Q: What are the two starting sequences?

A: The target is the outer-membrane lipoprotein LolB from Idiomarina: MIQRRLFWVYLVVITSLTGCALPTPSEQASSTEVNQRIIDAHQQKLEQLQQWSLSGRMAVIQKQNKERDSFYINWHYQPHQQVIRFSHPLKGQLAKLTVDDSGALLTDSDDQERWAPSADALLYRLLGAAVPFEQLHHWVLGRKTNSLKSVSYHKDGTLAQSTIFHRGQNWQLNWFYDQDKVQTVTLPEQIHLESPVLLIKVQVNEWQ

The binder is an antibody Fv, numbered sequentially along each chain: VH: EVQLVESGGGLVKPGGSLKLSCAASGFTIGNHFMSWVRQTPEKRLEWVAMIHRRQDFLYYPDSVKGRFTISRDNAKNTLYLQMSSLRSEDTAMYYCARGKKSPYFDYWGQGTLVTVSA VL: DIQMTQSPASQSASLGESVTITCLASQTISSRLAWYQQKPGKSPQLLIYAASNLADGVPSRFSGSGSGTKFSFKISSLQAEDFVSYYCQQYSWDPLTFGGGTKLEIK

Predicted starting complex, target first:
Amino acid sequence: MIQRRLFWVYLVVITSLTGCALPTPSEQASSTEVNQRIIDAHQQKLEQLQQWSLSGRMAVIQKQNKERDSFYINWHYQPHQQVIRFSHPLKGQLAKLTVDDSGALLTDSDDQERWAPSADALLYRLLGAAVPFEQLHHWVLGRKTNSLKSVSYHKDGTLAQSTIFHRGQNWQLNWFYDQDKVQTVTLPEQIHLESPVLLIKVQVNEWQ
Amino acid sequence: EVQLVESGGGLVKPGGSLKLSCAASGFTIGNHFMSWVRQTPEKRLEWVAMIHRRQDFLYYPDSVKGRFTISRDNAKNTLYLQMSSLRSEDTAMYYCARGKKSPYFDYWGQGTLVTVSA
Amino acid sequence: DIQMTQSPASQSASLGESVTITCLASQTISSRLAWYQQKPGKSPQLLIYAASNLADGVPSRFSGSGSGTKFSFKISSLQAEDFVSYYCQQYSWDPLTFGGGTKLEIK
């Protein structure tokens, strides 16, 4: 029914105008024969990135009903503080998330605030979803964390796939890179976090 | 110089009510995480309420939610715990505790004893 | 809720020895773990925050380590005043939760 889609257009207009779908990333073969020295050298370069900014898009897909929300993001990271601004081209800034040593604070477009002791606790309280957000600032760089299991790599030593167990759920992680781009430090172009009920995609448009 | 002094404990019957106070000195209570933490007769520590440092966000475990209310009076620099529908399981030493930057507790009061029995 | 499993529940040791106490979290708490000392008849006192940072005025014989789900607390060169109780506490998730405690006794 065409008019039922129009009801969702008011909710989906916020997300659909930021992009109906993120670009489909190129699939890269993972390898079981990657030299550990190549992996370690790349990870060491990534450890030097202590402060950065990311502009891009995020999509959140609920797998049961296939509902999709997408937004522009501006993510500013430094040690002990990160700020993510979520926005929509028609409505402007939707929300701001600040994560620091005191916890996580979300400020919405009506200036109402929500707080929790950690970002993961905040997202669980607000969304009912056990999202492993606290480590995401590592994963958007392609940086390995001790929590990752069943890790595989692309031929150039970049992270390809992994799993994590978080609050009773298994998450599949996938990293996608622009193979035609020459970079001093190779960084992901898109990252997927997938559970049985949720798929989160982060598209990077620009690093700073 | 930081001091926390609890008061208002005592003996109360099951189903009764009690209001605890915590007078703070040496710091401004509204700028800090403030909590009530109790210690049972078995020496287990249980967090029972928290108020956020700059916003009046209130947090409780399920065991006391709906029965306990944390509040503060910034003008009196005093933290409160209103307890109602008290049970024998609520018998404990109740401590007022401060969290400066995060909700770990860098200062504790001496405690006030609450005994719930017939 | 995050369950904090603290072990051992009690331990005997001699003056000058070192002891290690562990806490296991049922879910990752990053490094948001604190350790407290409690002397008989007194309120708890903060020793360590953020898993490894000594609180002001705490002697250097106390140390902490760990992240994620497994944490250790160590006392080197035990002194007479150290034979008291110790508790861990996570502050990553509400509700805030404590370990069951460890009573340290002199041999």

Q: Where do they meet?

A: All structures and binding effects here are computed, not measured. Heavy-chain Phe33, Met50, His52, Phe57 and Tyr59 surround Trp115 on a target strand. The light chain covers the target's neighboring Pro117 and Ser118, the helical Asp120, Ala121 and Arg125, and the loop residues Glu134 and Arg167. Each variant is compared with the parent, the best design so far.

Q: What does heavy-chain His52Asn + light-chain Arg32Glu + Asp94Ile do?

A: It is expected to hurt badly. In the parent, His52 hydrogen-bonds to target Trp115, while Arg32 and Asp94 form salt bridges with target Glu134 and Arg125. The variant cannot be placed reliably. Repulsion between the new glutamate and Glu134 is plausible, but no mutation can be singled out.

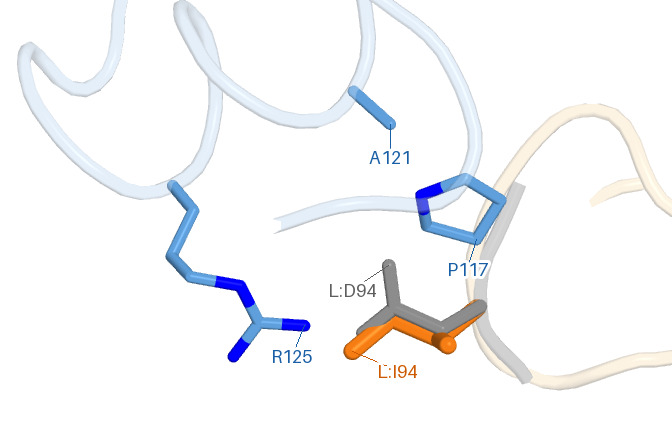
Light-chain Asp94Ile is overlaid on the parent's pose near target Pro117 and Arg125, with the old side chain gray, the new one orange and target residues blue. The close-ups each come from a single predicted structure, whose polar contacts are dashed; the description keeps to bonds found in a majority of the models.

Q: And light-chain Trp93Arg + Asp94Phe, in CDR-L3?

A: This pair is also expected to hurt greatly. The parent's Trp93 rests against target Asp120, Ala121, Tyr124 and Arg167. No dependable pose emerges, perhaps because the loop loses an acid and gains a positive charge near target Arg125.

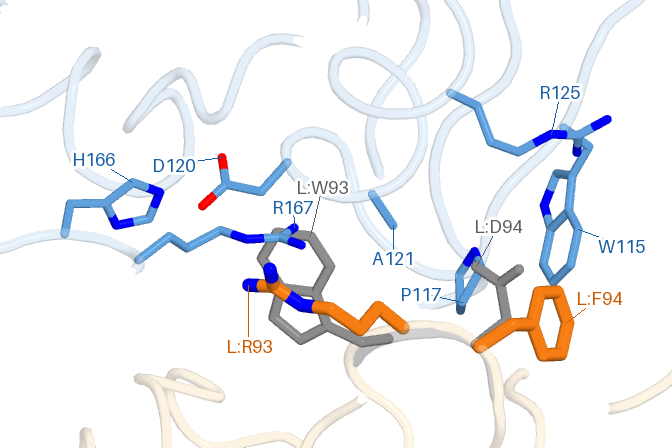
Light-chain Trp93Arg + Asp94Phe is shown with target Asp120, Arg125 and Arg167.

Q: How about heavy-chain Ser102Asp + light-chain Arg32Leu + Asp94Arg?

A: Expect it to hurt severely. Both light-chain salt bridges lose their binder partners, and the serine that hydrogen-bonds to the backbone of target Asp101 is replaced. The pose is uncertain, so repulsion near target Asp101 and Arg125 is only an inference.

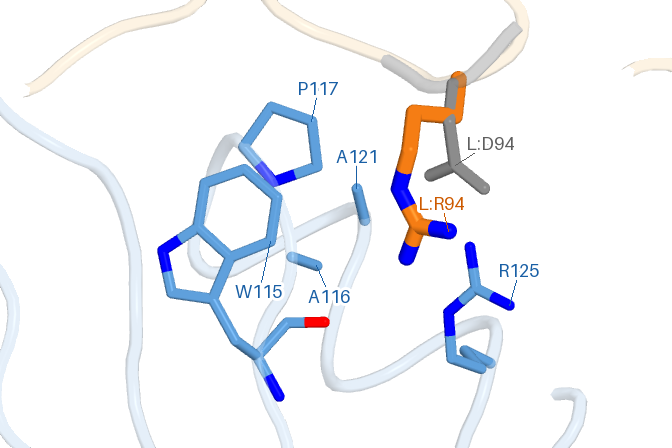
Light-chain Asp94Arg is overlaid on the parent's pose beside target Pro117, Ala121 and Arg125.

Q: What happens with heavy-chain Phe33Tyr, in CDR-H1?

A: The added hydroxyl is expected to hurt a great deal. Phe33 lies against target Trp115, where there may be no room or bonding partner for a polar group. Without a trustworthy pose for the variant, the contacts cannot confirm that.

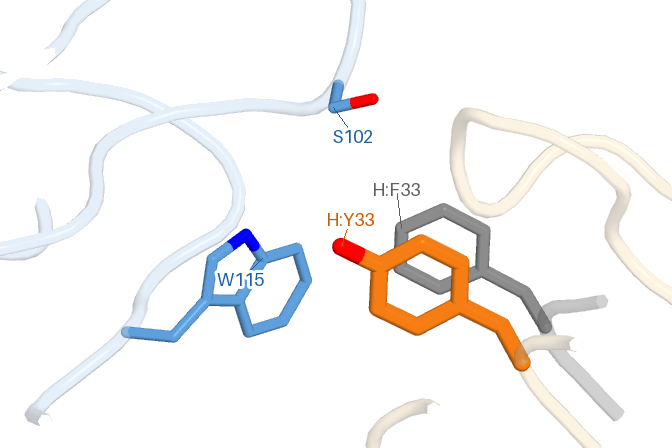
Heavy-chain Phe33Tyr appears with target Ser102 and Trp115.

Q: What of heavy-chain Gln55Arg + Lys101Arg + light-chain Trp93Asp?

A: This combination is expected to help, and it becomes the parent. Gln55 has no stable target contact, whereas Arg55 forms a salt bridge with target Glu113. Asp93 gives up most of tryptophan's broad contact, but stays against target Ala121 and pairs with Arg125. Heavy-chain Arg101 only grazes the target, as the lysine does. Matching charges on both chains probably contributes, though the mutations share the credit.

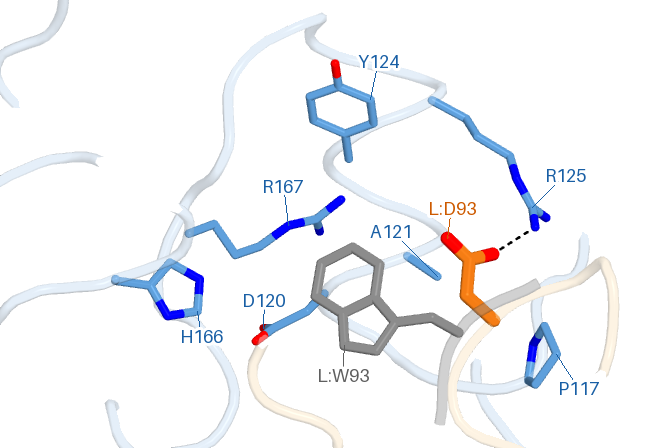
Light-chain Trp93Asp is shown among target Asp120, Ala121, Tyr124, Arg125 and Arg167.

Q: How does heavy-chain Phe33Glu + Arg55Ser + Phe57Met fare?

A: It is expected to hurt heavily. Two aromatic rings beside target Trp115 disappear, along with the arginine paired with Glu113, and no reliable pose remains. Glutamate is probably a poor substitute for a ring against tryptophan.

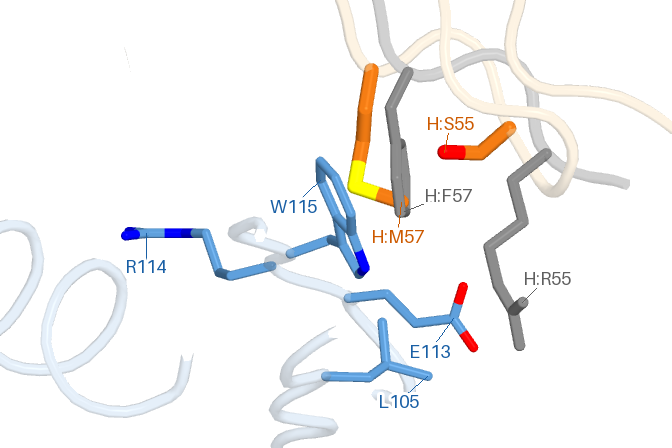
Heavy-chain Arg55Ser + Phe57Met appears beside target Leu105, Glu113 and Trp115.

Q: And heavy-chain Phe57Tyr + Arg101Lys?

A: Together they are expected to hurt greatly. Phe57, in CDR-H2, touches target Leu105, Glu113 and Trp115. Tyrosine hydrogen-bonds to Glu113 but leaves the other two. In CDR-H3, either residue at 101 merely brushes the target, so the contacts say little about that mutation's share.

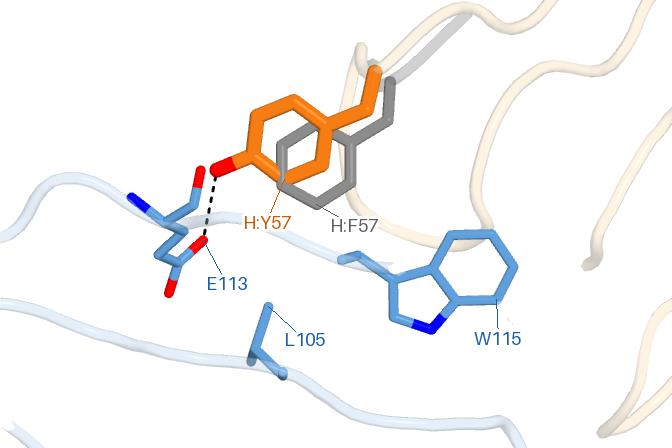
Heavy-chain Phe57Tyr is shown with target Leu105, Glu113 and Trp115.

Q: What about heavy-chain Phe57Asp + Tyr59Ile?

A: This variant is expected to hurt badly. Both parent rings lie against target Trp115, and Tyr59 also hydrogen-bonds to its backbone. The new pose is unresolved, but losing those rings while placing an acid near target Glu113 is a likely cause.

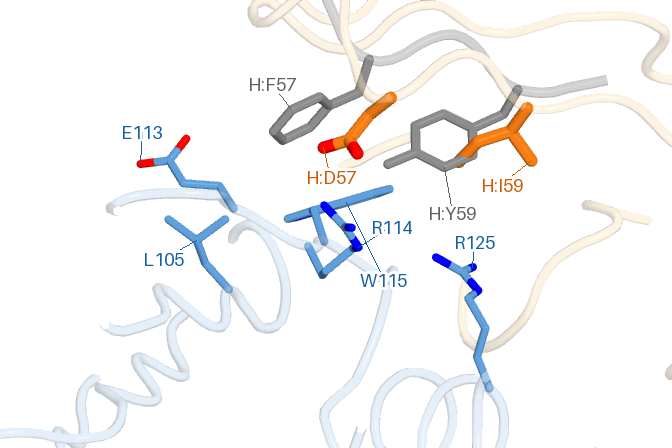
Heavy-chain Phe57Asp + Tyr59Ile appears with target Leu105, Glu113, Trp115 and Arg125.

Q: What does heavy-chain Phe57Tyr do alone?

A: It is expected to hurt, though less than when paired with Arg101Lys, which suggests that heavy-chain Arg101 is useful. Tyrosine again trades contact with target Leu105 and Trp115 for a hydrogen bond to Glu113. That bond apparently does not repay the lost nonpolar contact.

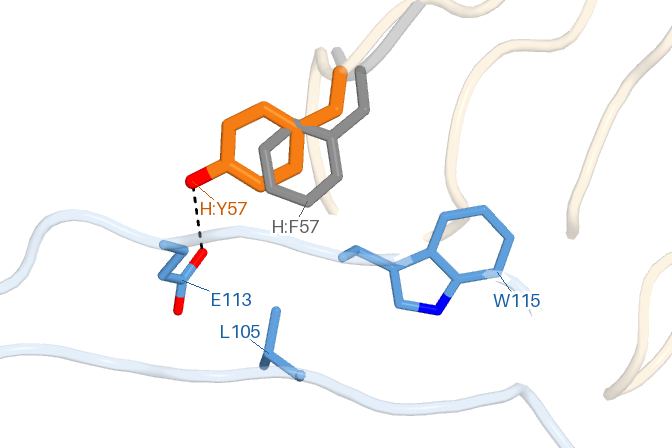
Heavy-chain Phe57Tyr is drawn beside target Leu105, Glu113 and Trp115.

Q: And heavy-chain Arg53Lys + Arg55Gln + light-chain Asp93Asn?

A: These are expected to hurt. Gln55 hydrogen-bonds to target Glu113 and Asn93 still touches target Ala121, but both salt bridges are gone. Heavy-chain position 53 stays marginal. Neutral amides seem to be weaker partners for these target charges, although neither loss is isolated.

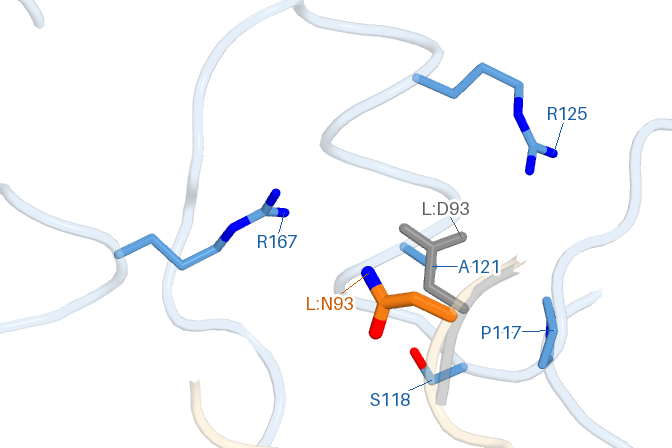
Light-chain Asp93Asn is shown near target Ala121 and Arg125.

Q: What comes of light-chain Ser30Tyr, in CDR-L1?

A: It is expected to help and is carried forward. Serine scarcely reaches target Glu134. Tyrosine lies against Asp120, Glu134 and Gln135 and hydrogen-bonds to Asp120, so its long ring appears to occupy surface that serine leaves unused.

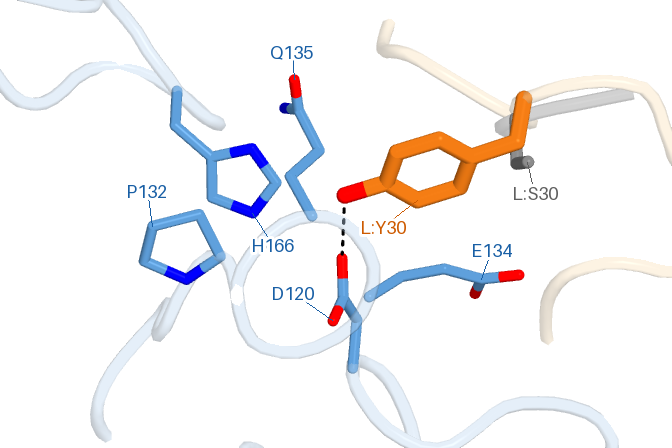
Light-chain Ser30Tyr appears with target Asp120, Glu134 and Gln135.

Q: How does heavy-chain Phe57Lys compare?

A: Lysine is expected to hurt. In this parent, Phe57 contacts target Glu113 and Trp115. Despite its complementary charge, lysine only skims Glu113 and loses Trp115, again suggesting a need for a nonpolar ring.

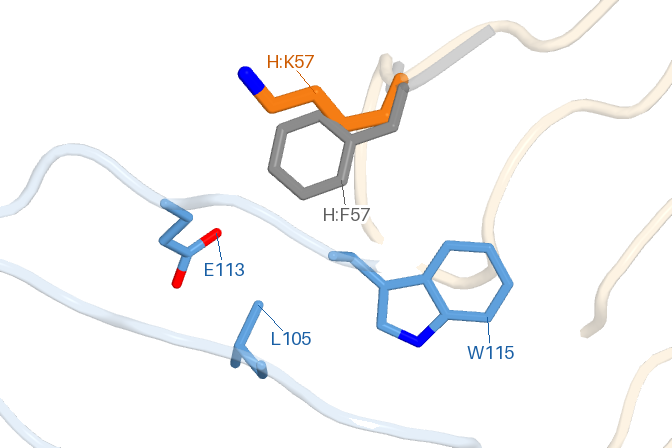
Heavy-chain Phe57Lys is shown beside target Leu105, Glu113 and Trp115.

Q: And light-chain Tyr30Thr?

A: That mutation is expected to hurt. Threonine keeps contact with target Glu134 but loses Asp120 and Gln135. It has a hydroxyl too, but presumably lacks the reach to reproduce tyrosine's hydrogen bond.

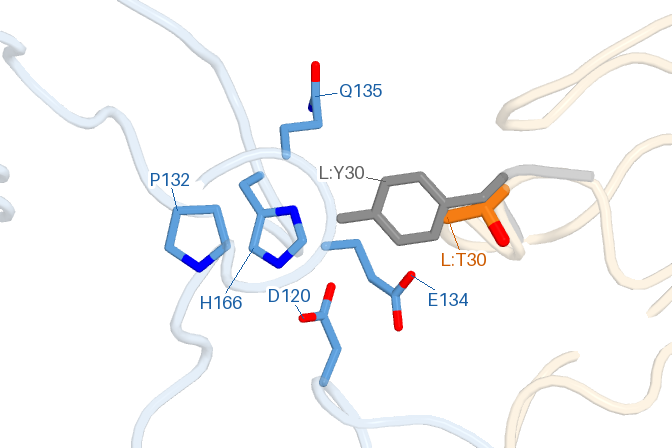
Light-chain Tyr30Thr is drawn with target Asp120, Glu134 and Gln135.

Q: What does heavy-chain Arg54Asn + light-chain Asp94Val do?

A: The pair is expected to help, and both mutations enter the parent. Val94 gives up the salt bridge with target Arg125, but hydrogen-bonds to it through the valine backbone and settles against target Pro117. With light-chain Asp93 already pairing with Arg125, a second acid may be worth less than a small nonpolar contact. Neither residue at heavy-chain 54 steadily touches the target, though an indirect contribution remains possible.

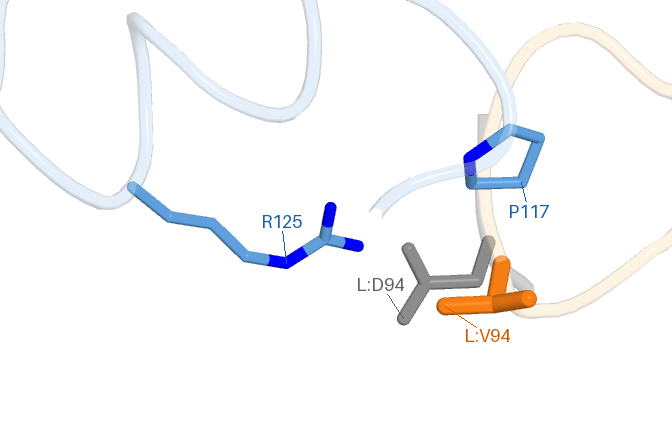
Light-chain Asp94Val appears with target Pro117 and Arg125.

Q: How about light-chain Tyr91Leu + Ser92Tyr?

A: Expect this to hurt. Position 91 stays at the fringe of target Pro117. Tyr92 keeps the backbone hydrogen bond to target Ser118 and adds a bond to Asp120. However, light-chain Tyr30 no longer nestles against Asp120, and Val94 loses its bond to target Arg125. The new ring may compete with its neighbors.

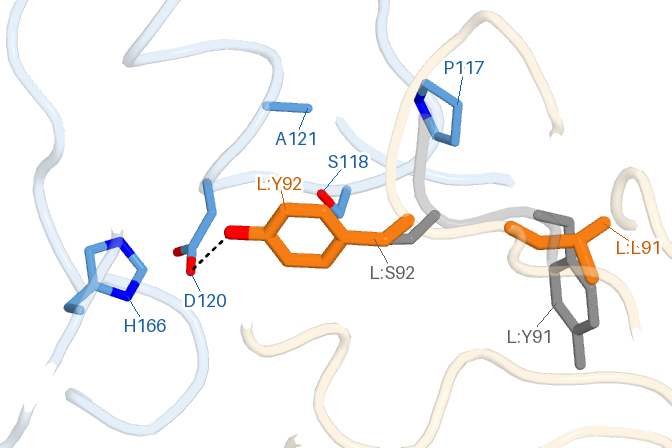
Light-chain Tyr91Leu + Ser92Tyr is shown with target Pro117, Ser118 and Asp120.

Q: And light-chain Tyr30Ser + Ser92Phe + Val94Glu?

A: The trio is expected to hurt severely. Ser30 hydrogen-bonds to target Glu134, Phe92 lies against target Ser118 and Asp120, and Glu94 forms a salt bridge with target Arg125. These gains apparently cannot replace tyrosine's contacts with Asp120 and Gln135 and valine's with Pro117, though the individual costs are unknown.

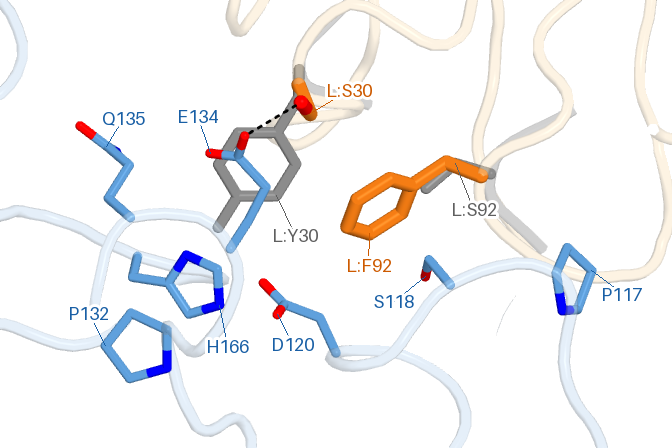
Light-chain Tyr30Ser + Ser92Phe appears near target Ser118, Asp120, Glu134 and Gln135.

Q: What happens with light-chain Tyr30Lys?

A: It is expected to hurt greatly. Lysine loses target Asp120 and Gln135 and hardly meets Glu134, while heavy-chain Arg55 loses its close fit against target Glu113. Even beside two acids, positive charge seems no substitute for tyrosine's shape and hydroxyl.

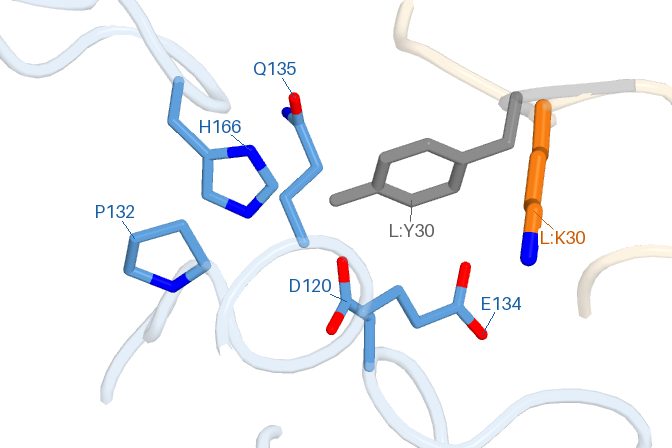
Light-chain Tyr30Lys is shown beside target Asp120, Glu134 and Gln135.

Q: Which design is best overall?

A: It carries heavy-chain Arg54Asn + Gln55Arg + Lys101Arg and light-chain Ser30Tyr + Trp93Asp + Asp94Val. Together these are expected to help greatly relative to the start, and the interface is predicted with confidence. Its sequence is: VH: EVQLVESGGGLVKPGGSLKLSCAASGFTIGNHFMSWVRQTPEKRLEWVAMIHRNRDFLYYPDSVKGRFTISRDNAKNTLYLQMSSLRSEDTAMYYCARGKRSPYFDYWGQGTLVTVSA VL: DIQMTQSPASQSASLGESVTITCLASQTIYSRLAWYQQKPGKSPQLLIYAASNLADGVPSRFSGSGSGTKFSFKISSLQAEDFVSYYCQQYSDVPLTFGGGTKLEIK

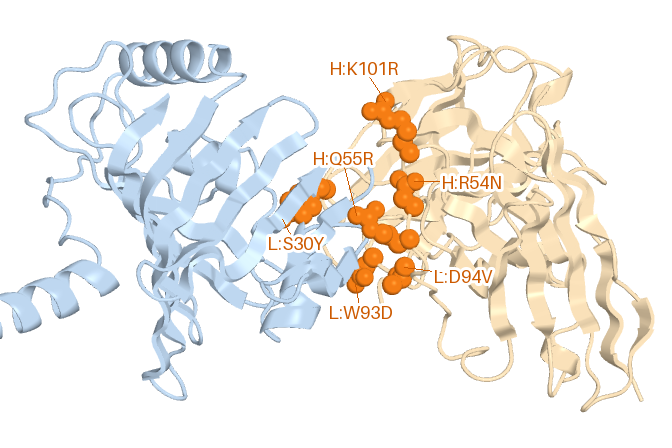
The final complex shows the target in pale blue and the binder in pale orange, with side chains that differ from the start as orange spheres.

Q: What does this target want from a binder?

A: The predictions favor a largely aromatic pocket around target Trp115, built from heavy-chain Phe33, Met50, His52, Phe57 and Tyr59. Around it they favor complementary charges. In the final model, heavy-chain Arg55 and Arg101 pair with target Glu113 and Asp101, and light-chain Arg32 and Asp93 with target Glu134 and Arg125. The light chain does best with tyrosine at 30, reaching target Asp120, a small serine at 92 and, alongside Asp93, valine at 94 against target Pro117. Several of these preferences rest on combined mutations.

The predictions disfavor adding a hydroxyl to heavy-chain Phe33 or Phe57, shortening light-chain Tyr30, and replacing either Phe57 or Tyr30 with lysine. An extra hydrogen bond or a nearby opposite charge is not expected to help here when it costs a well-seated ring at those positions.